How does a nanobody grip a surface where greasy side chains, charged arginines and exposed backbone lie side by side? Burying hydrocarbon is generally favorable, but a polar group stripped of water needs a new partner. This is the problem posed by DNA-directed RNA polymerase subunit Rpo6 from the TACK group of archaea, at a site built mainly from helices and strands.

Target sequence: MWKHIIKERSNKTSSKKEATIGPPKLTRFEKARIIGARALQIAMGAPILIQPTKERSSPIDIAIEELNRGVLPITIRRTLPDGVTSQDIPIKWLL

Starting nanobody: EVQLVESGGGVVQPGGSLRLSCAASGFTFSLSNMSWVRQAPGKGPEWVSAIFLDSSYTYYADSVKGRFTISRDNSKNTLYLQMNSLRPEDTALYYCAKDTLEGGVLSDYISSQGTLVTVSS

A model of the two together, with the target as the first chain:
Amino acid sequence: MWKHIIKERSNKTSSKKEATIGPPKLTRFEKARIIGARALQIAMGAPILIQPTKERSSPIDIAIEELNRGVLPITIRRTLPDGVTSQDIPIKWLL
Amino acid sequence: EVQLVESGGGVVQPGGSLRLSCAASGFTFSLSNMSWVRQAPGKGPEWVSAIFLDSSYTYYADSVKGRFTISRDNSKNTLYLQMNSLRPEDTALYYCAKDTLEGGVLSDYISSQGTLVTVSS
Repeated sequence: MWKHIIKERSNKTSSKKEATIGPPKLTRFEKARIIGARALQIAMGAPILIQPTKERSSPIDIAIEELNRGVLPITIRRTLPDGVTSQDIPIKWLL
Repeated sequence: EVQLVESGGGVVQPGGSLRLSCAASGFTFSLSNMSWVRQAPGKGPEWVSAIFLDSSYTYYADSVKGRFTISRDNSKNTLYLQMNSLRPEDTALYYCAKDTLEGGVLSDYISSQGTLVTVSS
């Protein structure tokens, strides 16, 4: 299972906005992870990226709306089963 | 400091059951999504199950769906995995994991110890 990964990577970084590890869209699991992580930031005092309302006062509800509006500057790390090959993917590429 | 300590592993016969526990400390458990990851001998890690911070959503790998149940108790900072109808292919080290967001990059914190589950006849 664990194998040495390709040591050499291409220095031709594509300008294409695409995932090379995993599916082209956020999975339900990844969405839940993003919401939880962002809610924690908000609970710790991070600036909110949307206009707040009375109905949207909890950190979780705010994070859900921020994700839905595509305004989160969050990158997810997807890692191959070898545990060493990964891609950091801005979530905007996966919306 | 983040600590995740698993317990409840052991040796069981096929068709048996085990309940795993993960005691968490050093972070705000109620605001973290939690997961179970397993690694069988000679295989890569497999994400088995995950649970949303308020338990409103759960995920299961197809290999365990219908047999395993993830749950959490935020008042006790504890994550659980109820494993029923165990099969030899469920033999693995089981780790709990939390999400980590550093510098805008979302990745995983996985415990280093795990708890061993062995299913053999």

All structures and changes in binding described here are computational predictions, not laboratory observations. Residues are numbered sequentially along each chain, not by an antibody scheme, and belong to the binder unless marked as the target's. Each step makes one or more swaps in the working design, the best so far.

What does Asn33Glu + Leu106Ser do, with one swap in the first binding loop, CDR1, and one in the third, CDR3?

Result: The variant ranks lower than the start. Asn33 originally rests on target Gly36. Leu106 lies against target Arg33, Ile34 and Ile76, while its backbone hydrogen-bonds to that of target Thr75 and Arg77. The variant has no reliable placement on the target; lost hydrophobic bulk or the added charge could be responsible.

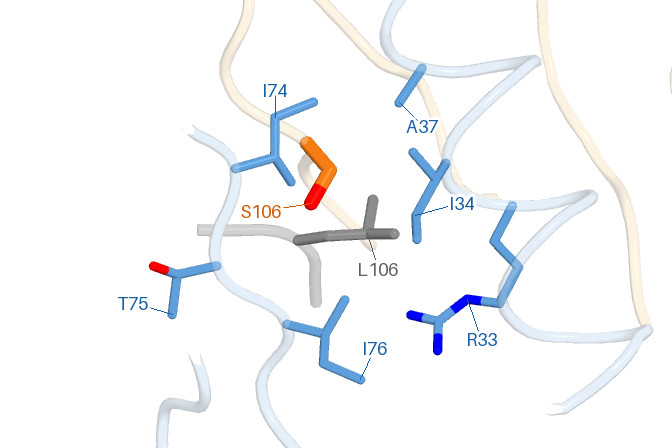
Leu106Ser overlaid on the earlier pose, with the old side chain gray, the new one orange, and target residues including Arg33, Ile34 and Ile76 blue. Dashes in these pictures mark polar contacts in a single prediction; a bond that most other predictions lack is treated as absent in the text.

How does a large aromatic side chain fare there, with Leu106Tyr alone?

Result: This is a poorer predicted binder, and its position on the target is uncertain. Tyrosine offers plenty of nonpolar surface, but its long, flat ring may not fit where leucine sits between the target's helix and strand.

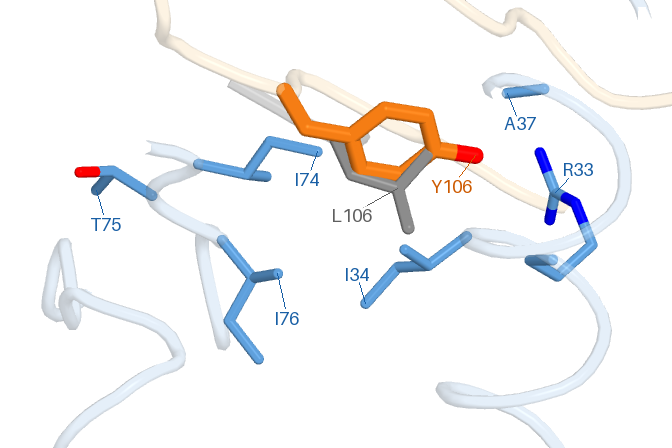
Leu106Tyr beside target Arg33, Ile34 and Ile76.

What follows from Ser35Gly + Ala50Ser + Phe52Pro + Leu101Trp, spread across the binding face?

Result: The combination is inferior by the score. Beforehand, Ser35 grazes target Phe29, Ala50 sits against it, Phe52 meets target Ala32 and Ile35, and Leu101 reaches target Ala37, Gln41 and Ile74. No dependable complex emerges afterward. Glycine and proline could disturb the backbone, and tryptophan could crowd the helix, but these effects cannot be separated.

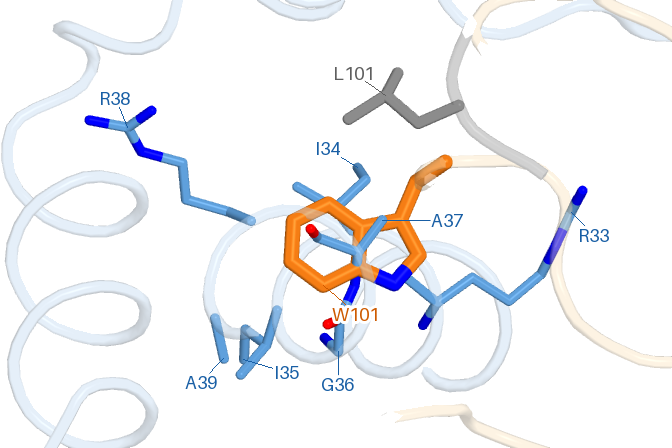
Leu101Trp overlaid on the earlier pose, along target residues Arg33 to Ala39.

What about Thr28Gln in CDR1 together with a smaller CDR3 side chain, Thr28Gln + Leu106Val?

Result: It ranks lower, so the start remains the working design. The new contacts are uncertain. Since Thr28 has no consistent contact to lose, suspicion falls on valine, which is hydrophobic but may be too short to reach leucine's partners.

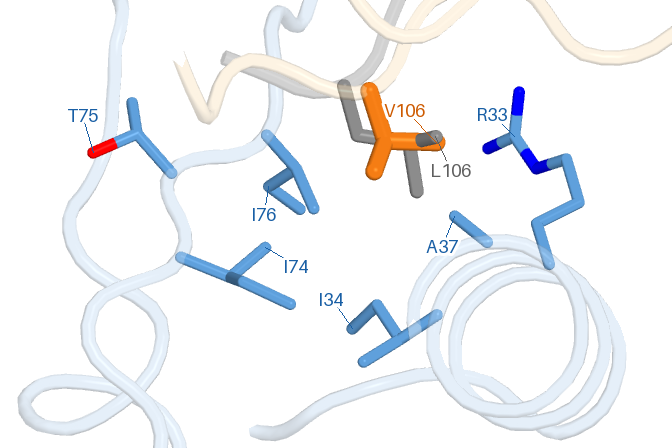
Leu106Val near target Arg33, Ile34 and Ile76.

What happens when all three loops change through Asn33Ile + Phe52Ile + Ser107Tyr + Asp108Gln?

Result: This is a far better predicted binder and becomes the working design. Ile33 touches target Ala37 as well as Gly36, while Ile52 keeps target Ala32 and exchanges Ile35 for Gly36. Tyr107 still leans on target Arg77 but loses a backbone hydrogen bond to target Arg33. Gln108 lies against that same Arg33, replacing a salt bridge. A closer fit to the helix may outweigh the lost polar bonds, though no single swap can take the credit.

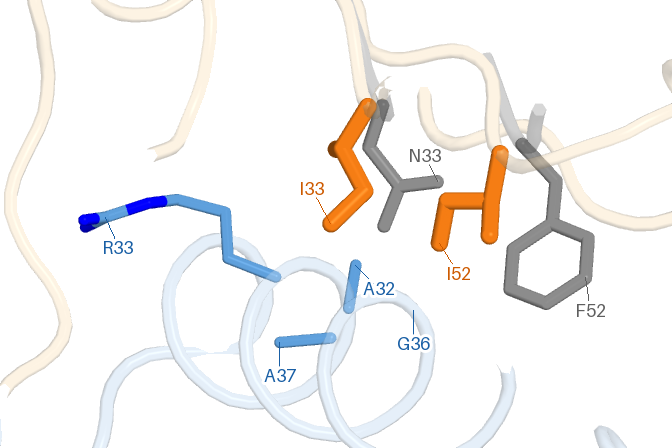
Phe52Ile and Asn33Ile by target Ala32, Gly36 and Ala37, with the old binder overlaid on the new pose.

Where does Leu31Gly + Ile33Asn + Ile52Phe + Gln108Asp lead, restoring three original residues and removing a CDR1 side chain?

Result: The design ranks far lower and cannot be placed with confidence. Glycine has no side chain to replace Leu31 against target Leu40, and the reversals remove the groups just fitted against target Ala32, Arg33, Gly36 and Ala37. Any of these losses could contribute.

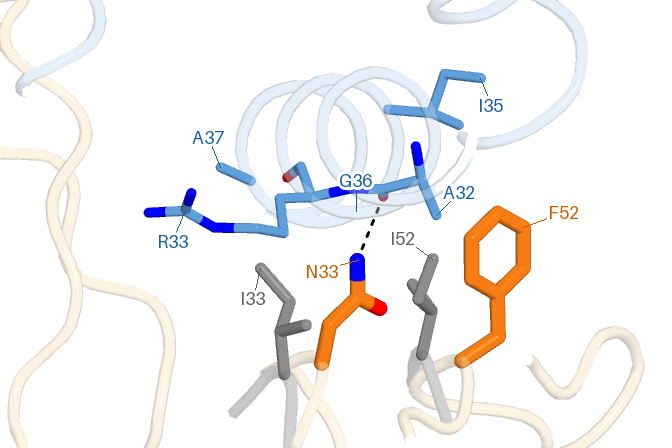
Ile52Phe and Ile33Asn near target Ala32, Ile35 and Gly36.

What is the effect of an acid in CDR3, Leu106Glu?

Result: A far poorer predicted binder, with no trustworthy bound arrangement. Target Arg33 might seem a natural partner for glutamate, but leucine also contacts target Ile34 and Ile76. Burying a carboxylate among those hydrocarbons probably costs more than the arginine could repay.

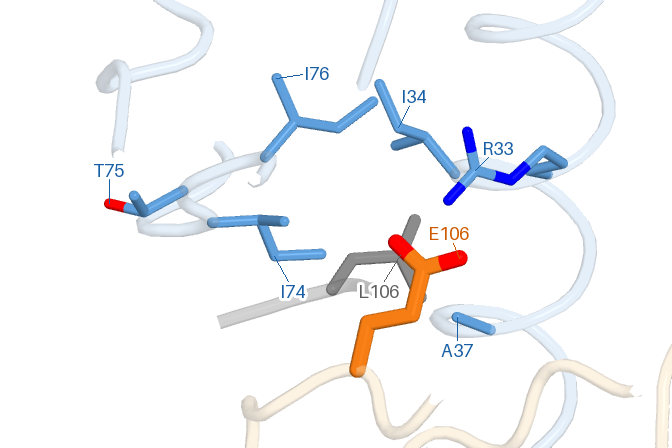
Leu106Glu overlaid on the earlier pose, among target Arg33, Ile34 and Ile76.

How does the design respond to Tyr57Leu + Gly104Phe, which removes a ring from CDR2 and adds one to CDR3?

Result: It is far inferior by the score. In the working design, Tyr57 touches target Ile60, and Gly104 pairs its backbone with target Thr75. The variant's contacts are unresolved. Glycine permits backbone shapes that other residues resist, so phenylalanine may upset the pairing, although the tyrosine swap could also matter.

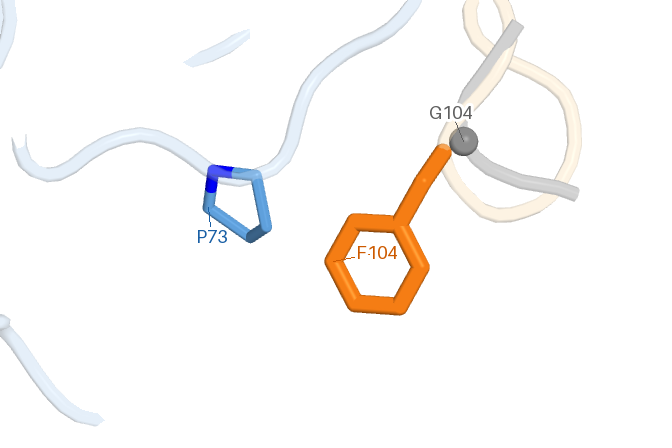
Gly104Phe beside target Pro73.

What if a charge at the base of CDR3 is reversed with Asp99Lys?

Result: The variant ranks far lower. Asp99 lies against target Arg33 and forms a salt bridge with it. Lysine would put two positive charges together, a plausible reason why no convincing complex is predicted.

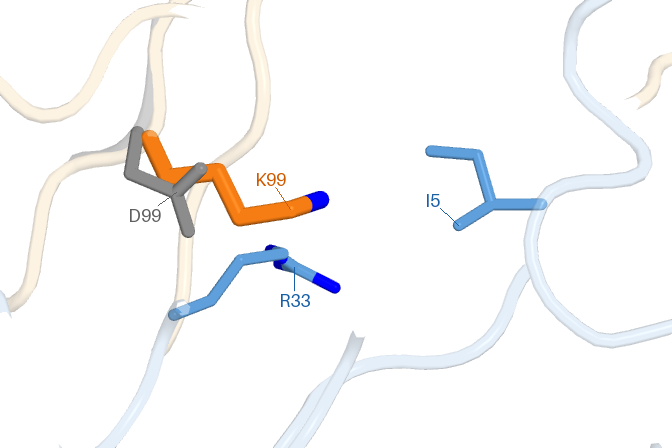
Asp99Lys overlaid on the earlier pose, with target Ile5 and Arg33.

What comes of returning two positions to their starting residues with Ile33Asn + Tyr107Ser?

Result: The pair gives a better predicted binder and is carried forward. Asn33 gives up isoleucine's contact with target Ala37 but hydrogen-bonds to the backbone of target Gly36, which has no side chain to shield it. Ser107 keeps the contact with target Arg77, and Tyr59 now meets target Ala32. Only Phe52Ile and Asp108Gln still differ from the start, so together they suffice for the large predicted gain.

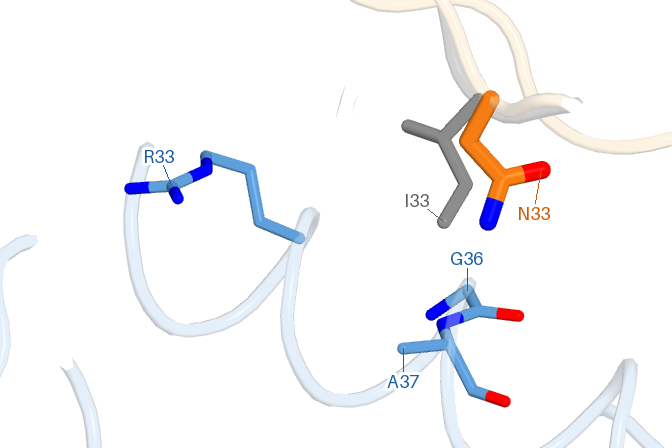
Ile33Asn next to target Arg33, Gly36 and Ala37.

How does Tyr57Ile + Val105Asn + Leu106Glu + Ser107Asp compare, with its more polar CDR3?

Result: It is a far poorer predicted binder, lacking a well-defined pose. Val105 and Ser107 normally lie along the target strand, at Thr75 and Arg77, flanking Leu106. The acid at 106 was already costly alone, and neither these polar neighbors nor the swap facing target Ile60 rescues it.

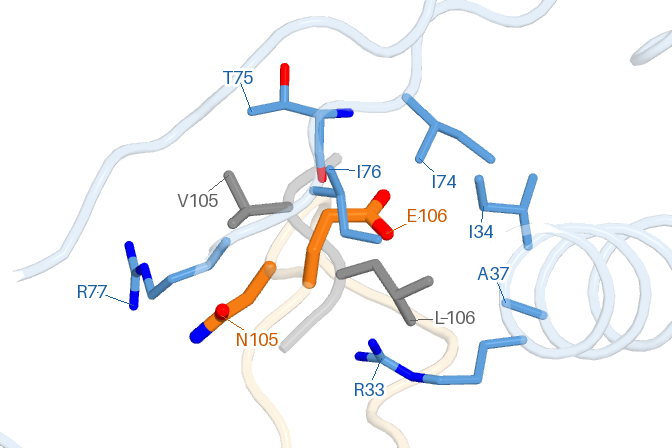
Leu106Glu and Val105Asn overlaid on the earlier pose, near target Ile34, Thr75 and Arg77.

What do three charges and a ring bring, in Asn33Asp + Tyr57Lys + Leu101Phe + Ser107Asp?

Result: This set ranks far lower, and its interface cannot be reliably modelled. Unlike Asn33, aspartate has no side-chain hydrogen to donate to target Gly36. Lysine brings charge near target Ile60, while the other swaps alter contacts with target Ala37, Gln41 and Arg77. Poorly matched charges are a possible cause, but none is isolated.

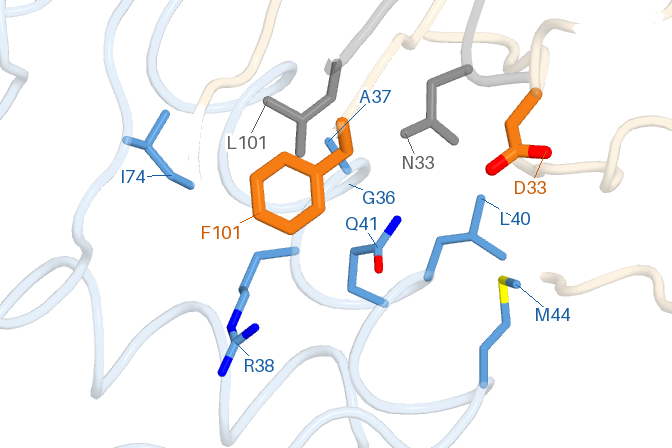
Leu101Phe and Asn33Asp around target Gly36, Ala37 and Gln41.

What happens when a CDR2 side chain grows through Leu53Trp?

Result: The variant is superior by the score and becomes the working design. Leucine touches only target Leu40, whereas tryptophan spans target Ala39, Leu40 and Ala43. The small alanines probably leave a shallow nonpolar shelf that suits a broad ring. Elsewhere, Leu106 takes over the contact with target Ala37 from Leu101.

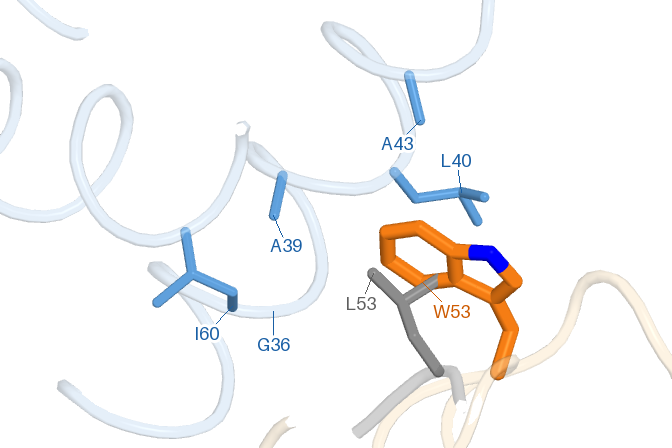
Leu53Trp beside target Ala39, Leu40 and Ala43.

And how does enlarging another leucine alongside a CDR1 swap, Asn33Thr + Leu101Phe, turn out?

Result: It ranks lower. Phe101 adds target Ala37 and Ile74 to the existing Gln41 contact, and Leu31, Ile52 and Gln108 also gain contacts. However, Leu106 loses target Ala37, and Thr33 only brushes target Gly36, without the hydrogen bond. These losses may outweigh the additions: touching more residues need not improve predicted binding.

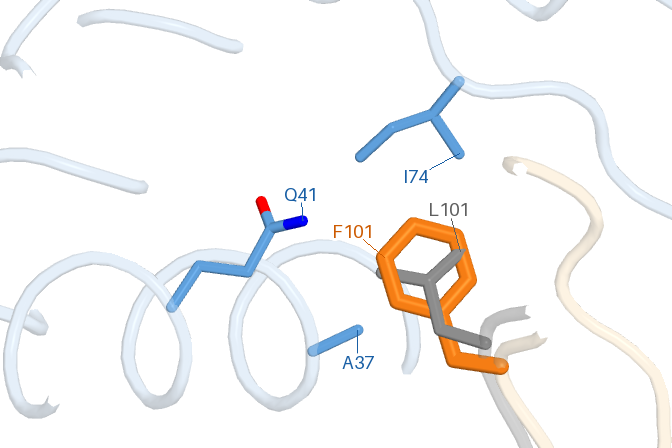
Leu101Phe with target Ala37, Gln41 and Ile74.

What does Leu31Ile + Ala50Ile + Tyr57Leu + Tyr59Phe do, mostly in and around CDR2?

Result: The ranking is about unchanged, and the swaps are not kept. Ile50 extends from target Phe29 to Ala32 and Arg33, and Leu101 gains target Ile74. Meanwhile, Leu57 loses target Ala32, Phe59 loses target Arg28 and Phe29, and position 31 remains marginal. Gains and losses may cancel, suggesting that this region accepts some nonpolar rearrangement.

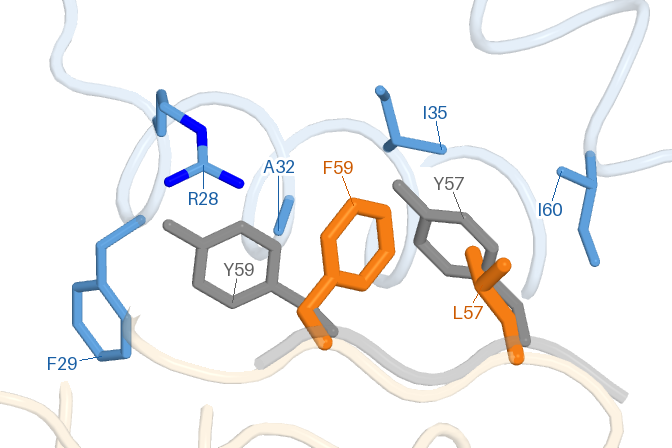
Tyr59Phe and Tyr57Leu near target Arg28, Phe29, Ala32 and Ile60.

What if an acid in CDR3 becomes its amide, Asp99Asn?

Result: This is a far poorer predicted binder, with no secure placement. Asparagine nearly matches aspartate in shape but cannot form the salt bridge with target Arg33. Together with the lysine swap, this points to the negative charge itself as important.

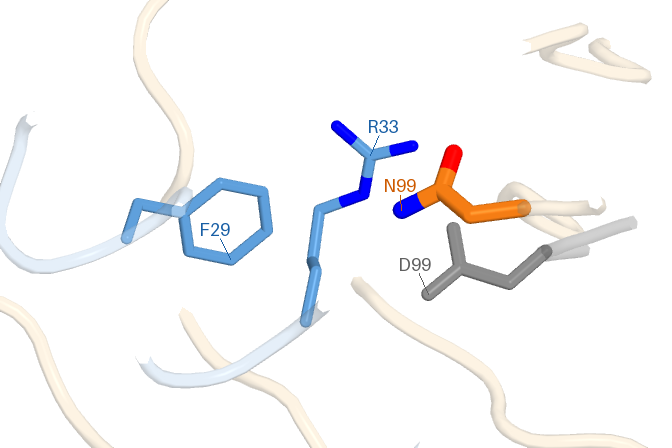
Asp99Asn overlaid on the earlier pose, beside target Phe29 and Arg33.

How do smaller residues in CDR1 and CDR2 fare, with Asn33Gly + Trp53Gln?

Result: The design ranks far lower. Gly33 makes no lasting contact, although Gln53 now supplies a hydrogen bond to the backbone of target Gly36, which Ile52 also touches. Glutamine keeps target Leu40 but leaves Ala39 and Ala43, and Leu106 loses target Ala37. The replacement bond apparently cannot make up for both missing side chains.

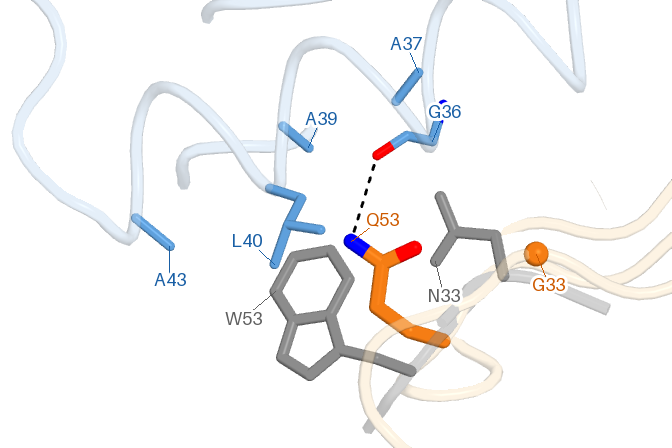
Trp53Gln and Asn33Gly along target Gly36, Ala39, Leu40 and Ala43.

What follows from placing two large rings in the binding face, Ser35Trp + Asp99Trp?

Result: The pair is far inferior by the score and yields no credible pose. Ser35 already meets target Phe29, so tryptophan may lack room there. Losing Asp99's salt bridge to target Arg33 could, however, explain the drop by itself.

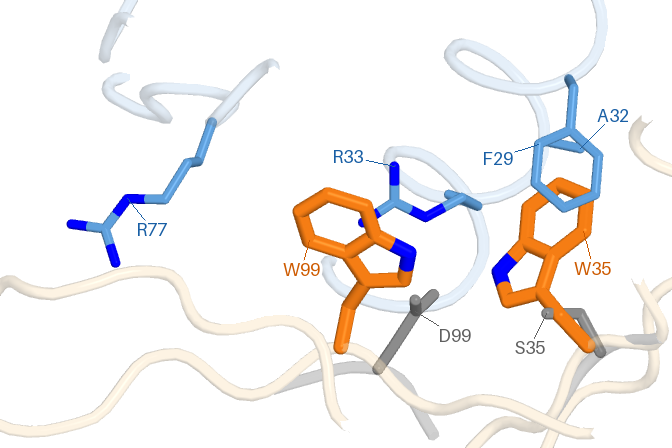
Asp99Trp and Ser35Trp overlaid on the earlier pose, by target Phe29, Arg33 and Arg77.

What difference does moving a side-chain branch make, with Leu106Ile?

Result: The isomer is a far poorer predicted binder. It keeps the backbone bonds to target Thr75 and Arg77 and still touches target Ile34 and Ala37, but trades target Arg33 for Ile74. Asp99 also stops packing against that arginine. Leucine's exact shape may therefore help seat target Arg33 in the interface.

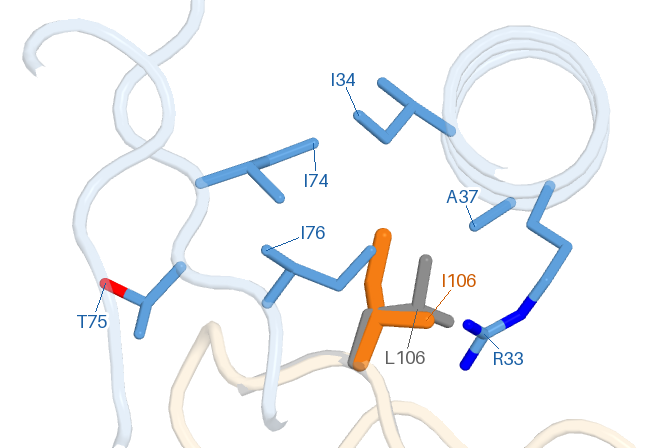
Leu106Ile among target Arg33, Ile34, Ala37 and Ile74.

The best design overall carries Phe52Ile + Leu53Trp + Asp108Gln. It is a far better predicted binder than the start, with a confidently modelled interface.

Final sequence: EVQLVESGGGVVQPGGSLRLSCAASGFTFSLSNMSWVRQAPGKGPEWVSAIIWDSSYTYYADSVKGRFTISRDNSKNTLYLQMNSLRPEDTALYYCAKDTLEGGVLSQYISSQGTLVTVSS

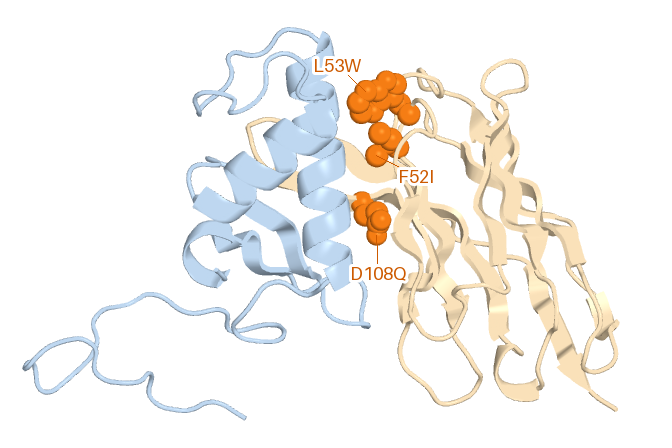
The final complex, with the target pale blue, the binder pale orange, and side chains that differ from the start as orange spheres.

The predictions favor a binder organized around target Arg33, with a negative charge at position 99 and leucine at 106. They also favor keeping Gly104 through Ser107 along the target strand, with backbone bonds to target Thr75 and Arg77.

Against the helix, they favor a broad aromatic at 53 over target Ala39, Leu40 and Ala43, and asparagine at 33 bonding to target Gly36. Isoleucine at 52 and neutral glutamine at 108 are favored as a pair, their separate contributions unknown. Ser35, Trp47, Ala50 and Tyr59 surround target Phe29, and Asp62 forms a salt bridge with target Arg28. Positions 31, 50, 57 and 59 appear to allow some nonpolar variation.

The predictions argue against neutralizing or reversing Asp99, replacing Leu106 even with a close relative, or shrinking positions 33 and 53 together. Bulk at 104 and added charges beside nonpolar patches also look unfavorable, though much of that evidence comes from combined swaps.